# Designing a minibinder for a CYTH domain-containing protein

The target was a CYTH domain-containing protein from Candidatus Woykebacteria.

Target sequence: MIEIRLKFNDPRKVLSQLLSEGSVIEEYETEDVFFSPKDQLWDYEKKNFRLRENTIAGVAKVYLIYREVEWSRNSKTFKVEWKYELPNALDQGVEIVKSWGFEEIVRYKKLGKHLKSLGGEIYYEEIEHIGPMVEIERNTQEEIDQAIAKLFKGLDYQIVAESVPSLVSKSLTLKTK

Starting minibinder sequence: RDEYDEEEEEEEEEFLKENYPELYDFIMRIVESLAEDGKTPEEVREIARAMYRAFTETLERRR

All structures and binding effects described here are computed predictions, not measurements.

## The second helix and the target's Lys47

Round 1 made the substitution Ser33→Val in the binder's second helix, where serine had hydrogen-bonded to the target's Lys47 and Tyr66. Predicted binding was essentially unchanged, so the starting design remained the template, the best design so far. Valine packed against the target's Trp42 and Lys47, and this packing may have offset the lost hydrogen bonds.

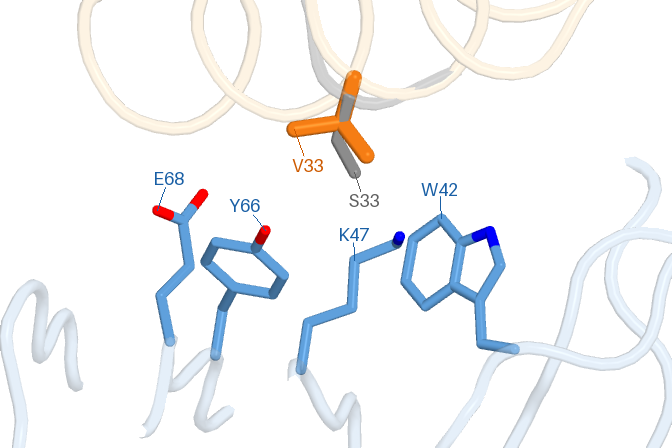
Ser33→Val is shown near the target's Trp42, Lys47, Tyr66 and Glu68, with the old side chain gray, the new one orange and target residues blue. Each close-up shows one of several predicted models, with close polar atoms joined by dashes; only those that persist from model to model count as bonds in the text.

Round 2 combined Glu22→Val/Asp37→Leu/Phe55→Val. Glu22 had grazed the target's Trp82, and Phe55 had packed on its Leu64, Leu86 and Trp100. Asp37 had formed a salt bridge with the target's Lys47 and hydrogen bonds with its Gln40 and Trp42. The set was computed to be highly unfavorable and gave no reliable pose. Leucine cannot form a salt bridge and valine is much smaller than phenylalanine, so more than one substitution could have been responsible.

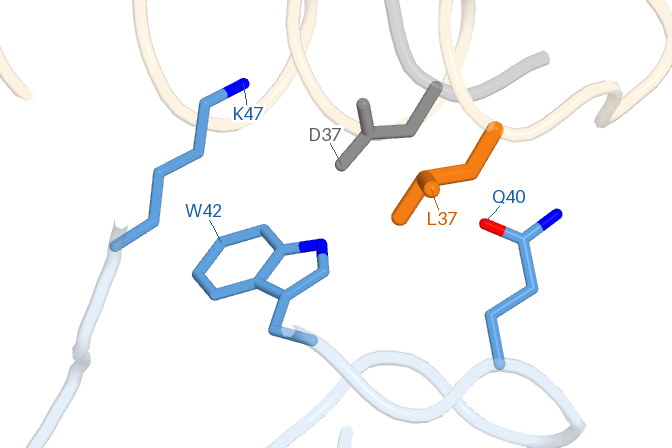
Asp37→Leu is shown with the target's Gln40, Trp42 and Lys47.

Round 3 introduced Arg29→His/Ser33→Val/Asp37→Glu. Arg29 had lain against the target's Tyr66, Val80 and Trp82 and formed a salt bridge with its Glu68; Ser33 and Asp37 had made the polar contacts already described. Predicted binding was stronger, and the variant became the template.

His29 still packed on the target's Tyr66 and Trp82 and now hydrogen-bonded to Glu68, while Val33 rested on the target's Lys47. Glu37 kept the salt bridge and hydrogen bonds and added packing on the target's Trp42. Since Val33 alone had been neutral, the gain probably involved the other substitutions, though neither was tested singly.

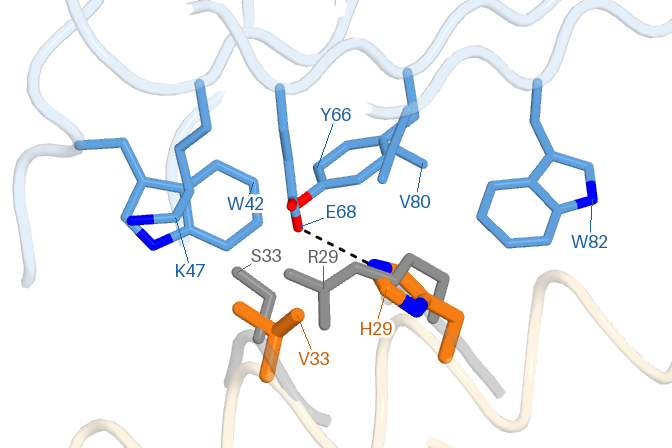
Arg29→His and Ser33→Val are shown with the target's Trp42, Lys47, Tyr66, Glu68, Val80 and Trp82.

## The third helix and the target's Trp100

Round 4 tried Ile47→Leu/Met51→Ile/Phe55→Met in the binder's third helix. Ile47 had brushed the target's Trp100, Met51 had packed on it, and Phe55 had met both it and Leu64. The combination was predicted to diminish binding and was dropped. All the new side chains reached Trp100, but the binder's Ala50 and Ala54 lost their packing there and Met55 missed the target's Leu64. Shape may therefore have mattered as well as hydrophobicity.

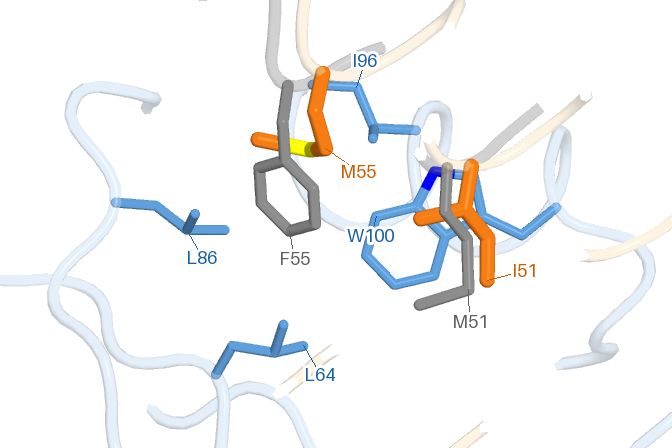
Phe55→Met and Met51→Ile are shown with the target's Leu64, Leu86, Ile96 and Trp100.

## Along the second helix and across to the third

In round 5 the substitutions were Glu22→Ile/Asp25→Ser/Glu37→Lys. Glu22 and Asp25 had only skimmed the target's Trp82, whereas Glu37 had engaged its Gln40, Trp42 and Lys47. Predicted binding was far weaker, with no dependable pose. Repulsion between the new lysine and the target's Lys47 was a plausible cause, although it was not isolated.

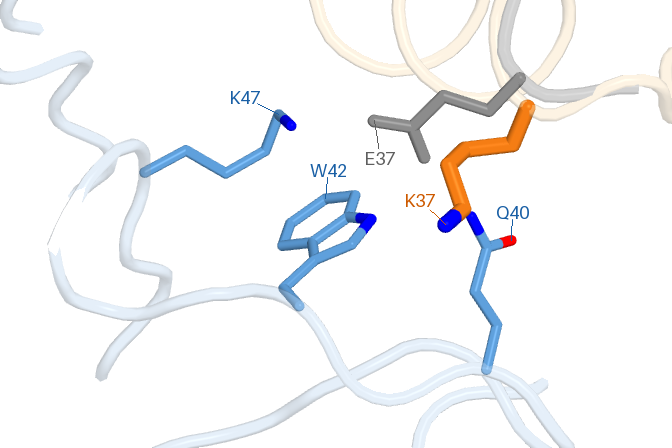
Glu37→Lys, with the variant laid onto the earlier design's pose, is shown beside the target's Gln40, Trp42 and Lys47.

Round 6 made Glu37→Gln alone, at the residue that paired with the target's Lys47 and hydrogen-bonded to its Gln40 and Trp42. This was predicted to diminish binding sharply, and the binder could not be placed with confidence. Glutamine has nearly the shape of glutamate and can still hydrogen-bond, so the missing negative charge was the likeliest explanation.

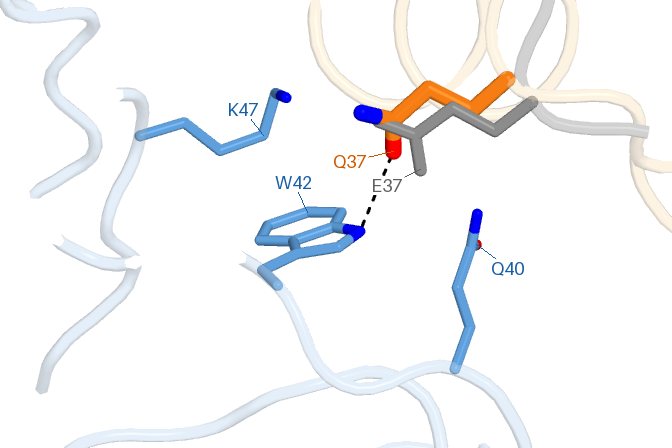
Glu37→Gln is shown with the target's Gln40, Trp42 and Lys47.

Round 7 brought together Phe26→Tyr/Glu37→Asn/Ala54→Glu. Phe26 had sat among the target's Phe49, Leu64, Tyr66 and Trp82, Glu37 had held the salt bridge, and Ala54 had packed on the target's Trp100. The result was computed to be very unfavorable, again without a trustworthy pose. Losing the charge at binder position 37 might have sufficed, so little could be learned about the other substitutions.

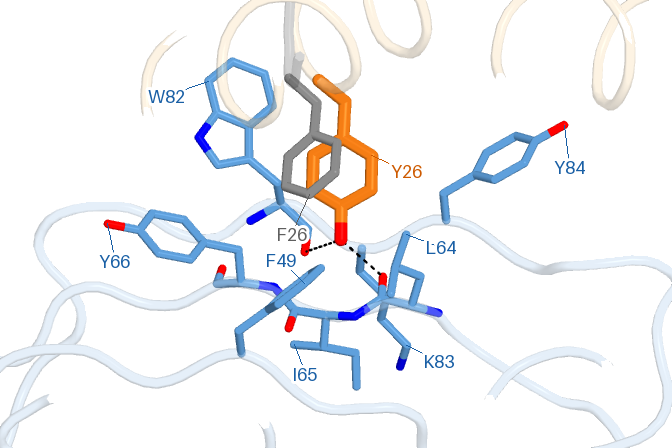
Phe26→Tyr is shown with the target's Phe49, Leu64, Ile65, Tyr66, Trp82, Lys83 and Tyr84.

Round 8 tested Val33→Ser/Ala54→Leu/Arg62→Gln, whose old residues had packed on the target's Lys47, Trp100 and Pro87, respectively. Predicted binding was much weaker, and no convincing complex emerged. Serine had served as well as valine in the starting design, which shifted suspicion toward the others. A branched leucine might have crowded the target's Trp100, but the loss of Arg62 could also have mattered.

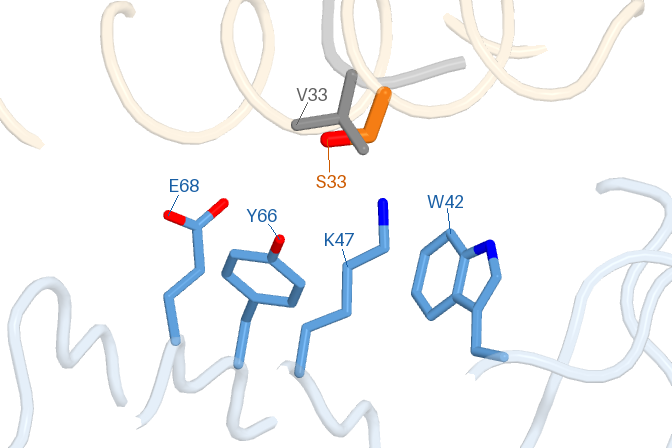
Val33→Ser is shown with the target's Trp42, Lys47, Tyr66 and Glu68.

Round 9 made only Phe26→Val, replacing the ring that contacted the target's Phe49, Leu64, Tyr66 and Trp82. The substitution was computed to be strongly unfavorable and left the pose uncertain. Valine was probably too short to fill this largely aromatic patch, and its branching next to the backbone also suits helices poorly.

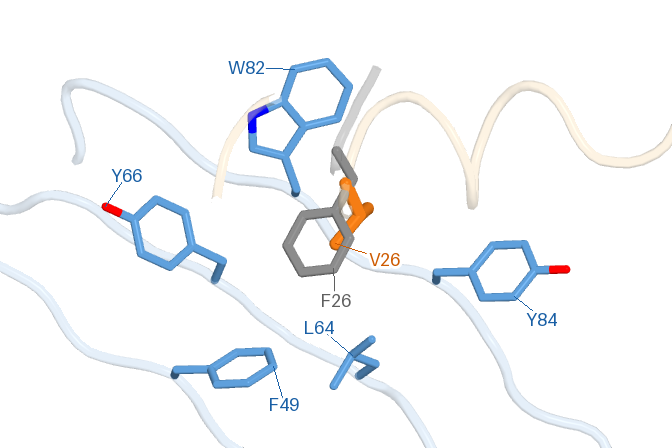
Phe26→Val is shown with the target's Phe49, Leu64, Tyr66, Trp82 and Tyr84.

Round 10 tried Phe55→Leu, where the ring had packed on the target's Leu64 and Trp100. It was predicted to boost binding, and Leu55 entered the template. Leucine kept only the Trp100 contact, so the contacts did not explain the gain. Perhaps a more compact side chain let the helix settle more comfortably.

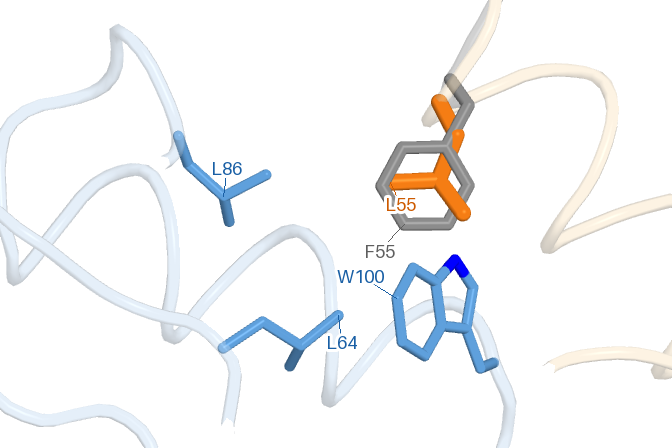
Phe55→Leu is shown with the target's Leu64, Leu86 and Trp100.

Round 11 applied Glu22→Asp/Phe26→Glu/Glu37→Gln. In this template Glu22 had packed on the target's Tyr84 and shared a backbone hydrogen bond with it, Phe26 had filled the aromatic patch, and Glu37 had paired with the target's Lys47. Predicted binding was far weaker, with no credible pose. Gln37 alone had already had that effect, and a charge in the hydrophobic patch was probably a further liability.

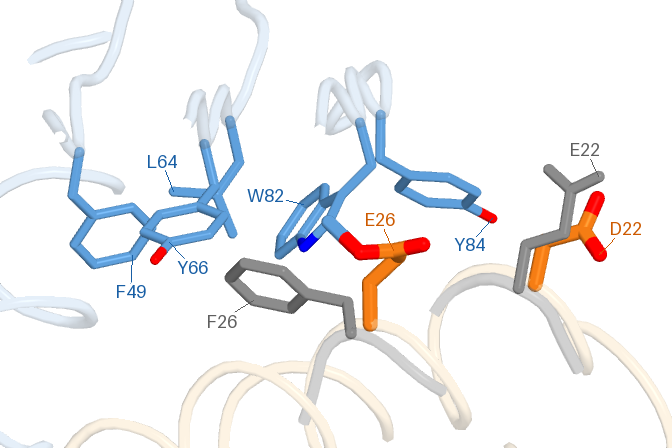
Phe26→Glu and Glu22→Asp are shown with the target's Phe49, Leu64, Tyr66, Trp82 and Tyr84.

## The connecting loop and the helix faces

Round 12 made Lys39→Met in the loop between the binder's second and third helices, where lysine had lightly touched the target's Lys38. The substitution was computed to be unfavorable and was not kept. Methionine only grazed the target's Pro37, and the binder's Glu22 stopped packing on the target's Tyr84. Such slight local contacts offered no clear explanation.

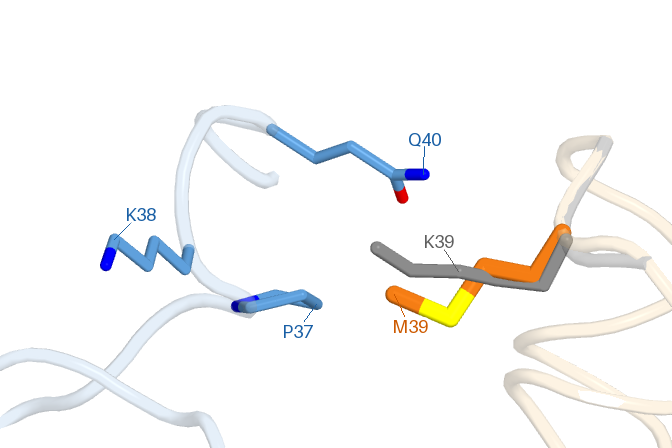
Lys39→Met is shown with the target's Pro37, Lys38 and Gln40.

Round 13 tested Leu59→Met, at a binder position with no consistent target contact. Predicted binding stayed about level, and the template kept leucine. Methionine reached the target's Tyr84 and Pro87, and the binder's Val33 and Leu34 gained packing, but Glu37 lost its hydrogen bond to the target's Trp42. These changes may have cancelled out.

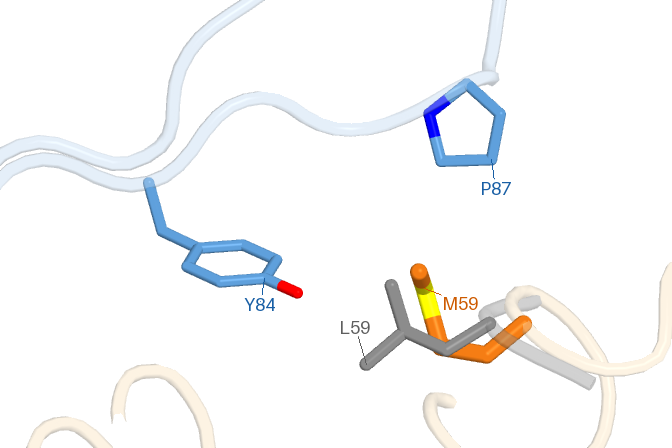
Leu59→Met is shown with the target's Tyr84 and Pro87.

Round 14 combined Phe26→Leu/Glu37→Asp/Ala50→Leu. Phe26 had occupied the aromatic patch, Glu37 had contacted the target's Gln40, Trp42 and Lys47, and Ala50 had packed on its Trp100. The set was computed to be roughly neutral and was not carried forward.

Leu26 retained the target's Leu64, Tyr66 and Trp82 but missed Phe49, which the binder's Ile30 picked up. Asp37 preserved the salt bridge, and Leu50 packed on the target's Trp100 and added a backbone hydrogen bond to it. In this combination, at least, a sizeable hydrophobic residue at binder position 26 and either acid at 37 appeared sufficient.

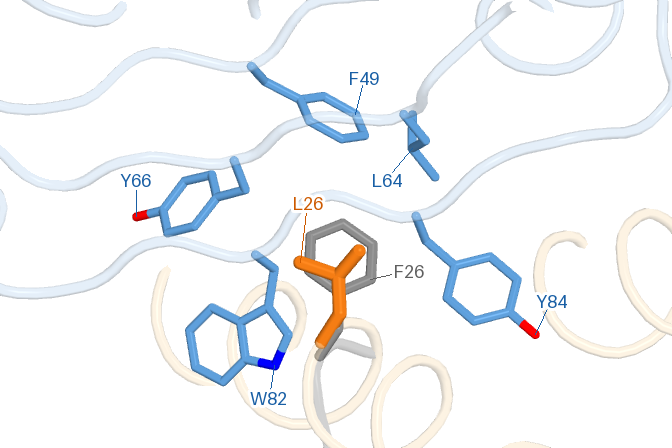
Phe26→Leu is shown with the target's Phe49, Leu64, Tyr66, Trp82 and Tyr84.

Round 15 made Ala54→Lys, where alanine had made only glancing contact with the target's Ile96 and Trp100. Predicted binding was stronger, and this design became the template. Lysine packed on the target's Ile96 and Ser99. The binder's Phe26 and Ile30 also gained packing, although His29 and Glu37 each lost a hydrogen bond. Lysine's long, unbranched stem probably covered surface that alanine could not reach while leaving its charge in water.

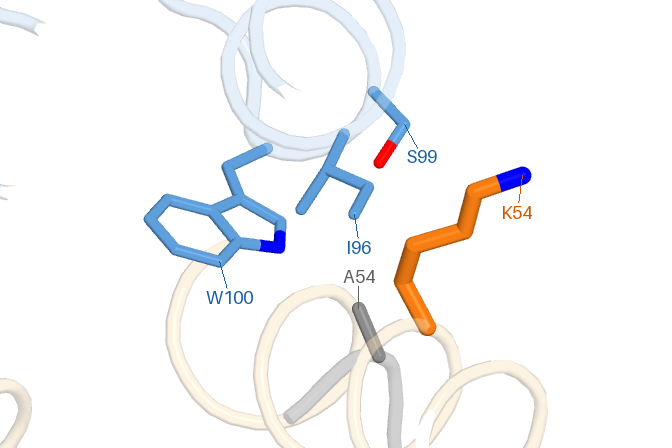
Ala54→Lys is shown with the target's Ile96, Ser99 and Trp100.

Round 16 repeated Lys39→Met on the new template, in which Lys39 had hydrogen-bonded to the backbone of the target's Lys38 and packed on its Gln40. The substitution was predicted to diminish binding greatly. Methionine merely brushed the target's Pro37 and Gln40, and the binder's Phe26 and Ile30 lost some packing. Its side chain cannot donate that hydrogen bond, which may explain why the cost exceeded that in round 12, when lysine had been less engaged.

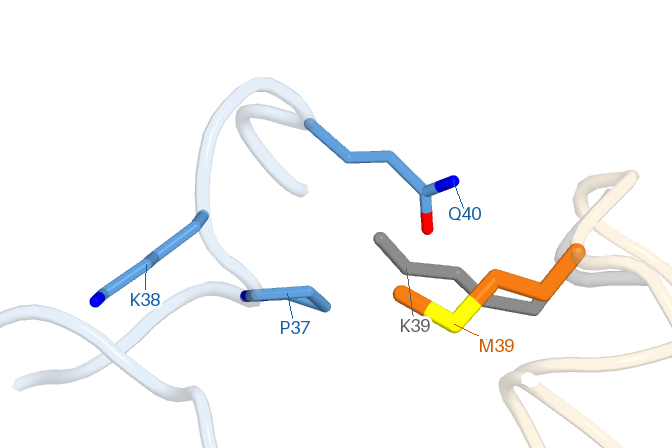
Lys39→Met is shown beside the target's Pro37, Lys38 and Gln40.

## Around the target's Tyr84 and Ile96

Round 17 tried Leu23→Val, at a residue that packed on the target's Tyr84. Predicted binding was weaker, so leucine stayed. Valine still reached Tyr84, but the binder's Glu22 and Phe26 no longer did, and hydrogen bonds regained by His29 and Glu37 evidently did not compensate. Leucine may have helped position its neighbors.

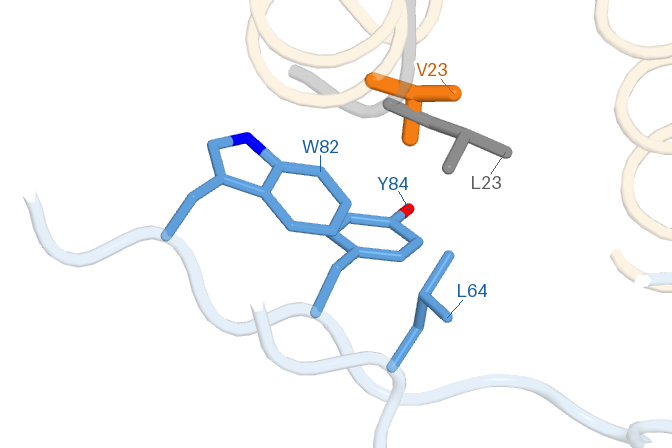
Leu23→Val is shown with the target's Leu64, Trp82 and Tyr84.

Round 18 made Thr58→Val, where threonine had rested on the target's Ile96. This was computed to make little difference, and the template stood. The similarly shaped valine kept the same contact, suggesting that the hydroxyl contributed little.

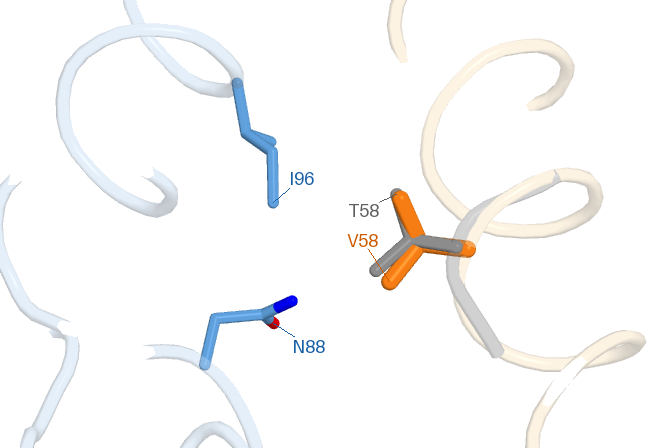
Thr58→Val is shown with the target's Asn88 and Ile96.

Round 19 combined Leu23→Val/Ile30→Leu/Gly38→Ser. Leu23 had packed on the target's Tyr84, Ile30 had met its Phe49, Tyr66 and Phe102, and Gly38 had skimmed its Gln40. The set was computed to be highly unfavorable. Ser38 hydrogen-bonded to the target's Gln40 and Val23 added contact with its Trp82, but Leu30 missed Phe49 and the binder's Phe26 lost some packing. Val23 alone had cost less, so the other substitutions probably contributed, perhaps through poorer packing or a strained loop.

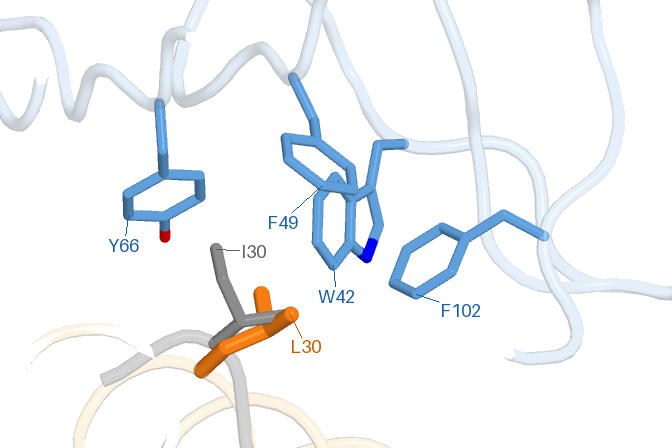
Ile30→Leu is shown with the target's Trp42, Phe49, Tyr66 and Phe102.

## The complex as a whole

The best design came from round 15 and carried Arg29→His/Ser33→Val/Asp37→Glu/Ala54→Lys/Phe55→Leu. Its predicted binding was far stronger than the starting design's, and its interface was modelled with confidence.

Final minibinder sequence: RDEYDEEEEEEEEEFLKENYPELYDFIMHIVEVLAEEGKTPEEVREIARAMYRKLTETLERRR

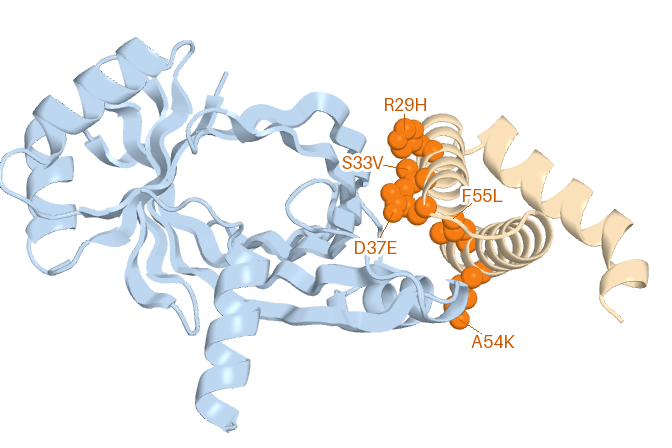
The whole final complex is shown with the target pale blue, the binder pale orange and side chains that differ from the start as orange spheres.

The predictions favored two anchors on the binder's second helix. One was an acid at position 37, either glutamate or aspartate, opposite the target's Lys47. The other was a large hydrophobic residue at position 26, against the target's Phe49, Leu64, Tyr66 and Trp82; phenylalanine served well, and leucine was tolerated alongside other substitutions. The binder's Leu23, His29 and Ile30 extended this packing, and Lys39 reached the backbone of the target's Lys38.

On the third helix, the predictions favored leucine at position 55 against the target's Trp100, and the long stem of lysine at 54 against its Ile96 and Ser99. Binder positions 33, 58 and 59 accepted the modest substitutions tried singly. The predictions argued against removing the negative charge at 37, shortening 23 or 26 to valine, or replacing Lys39 with methionine.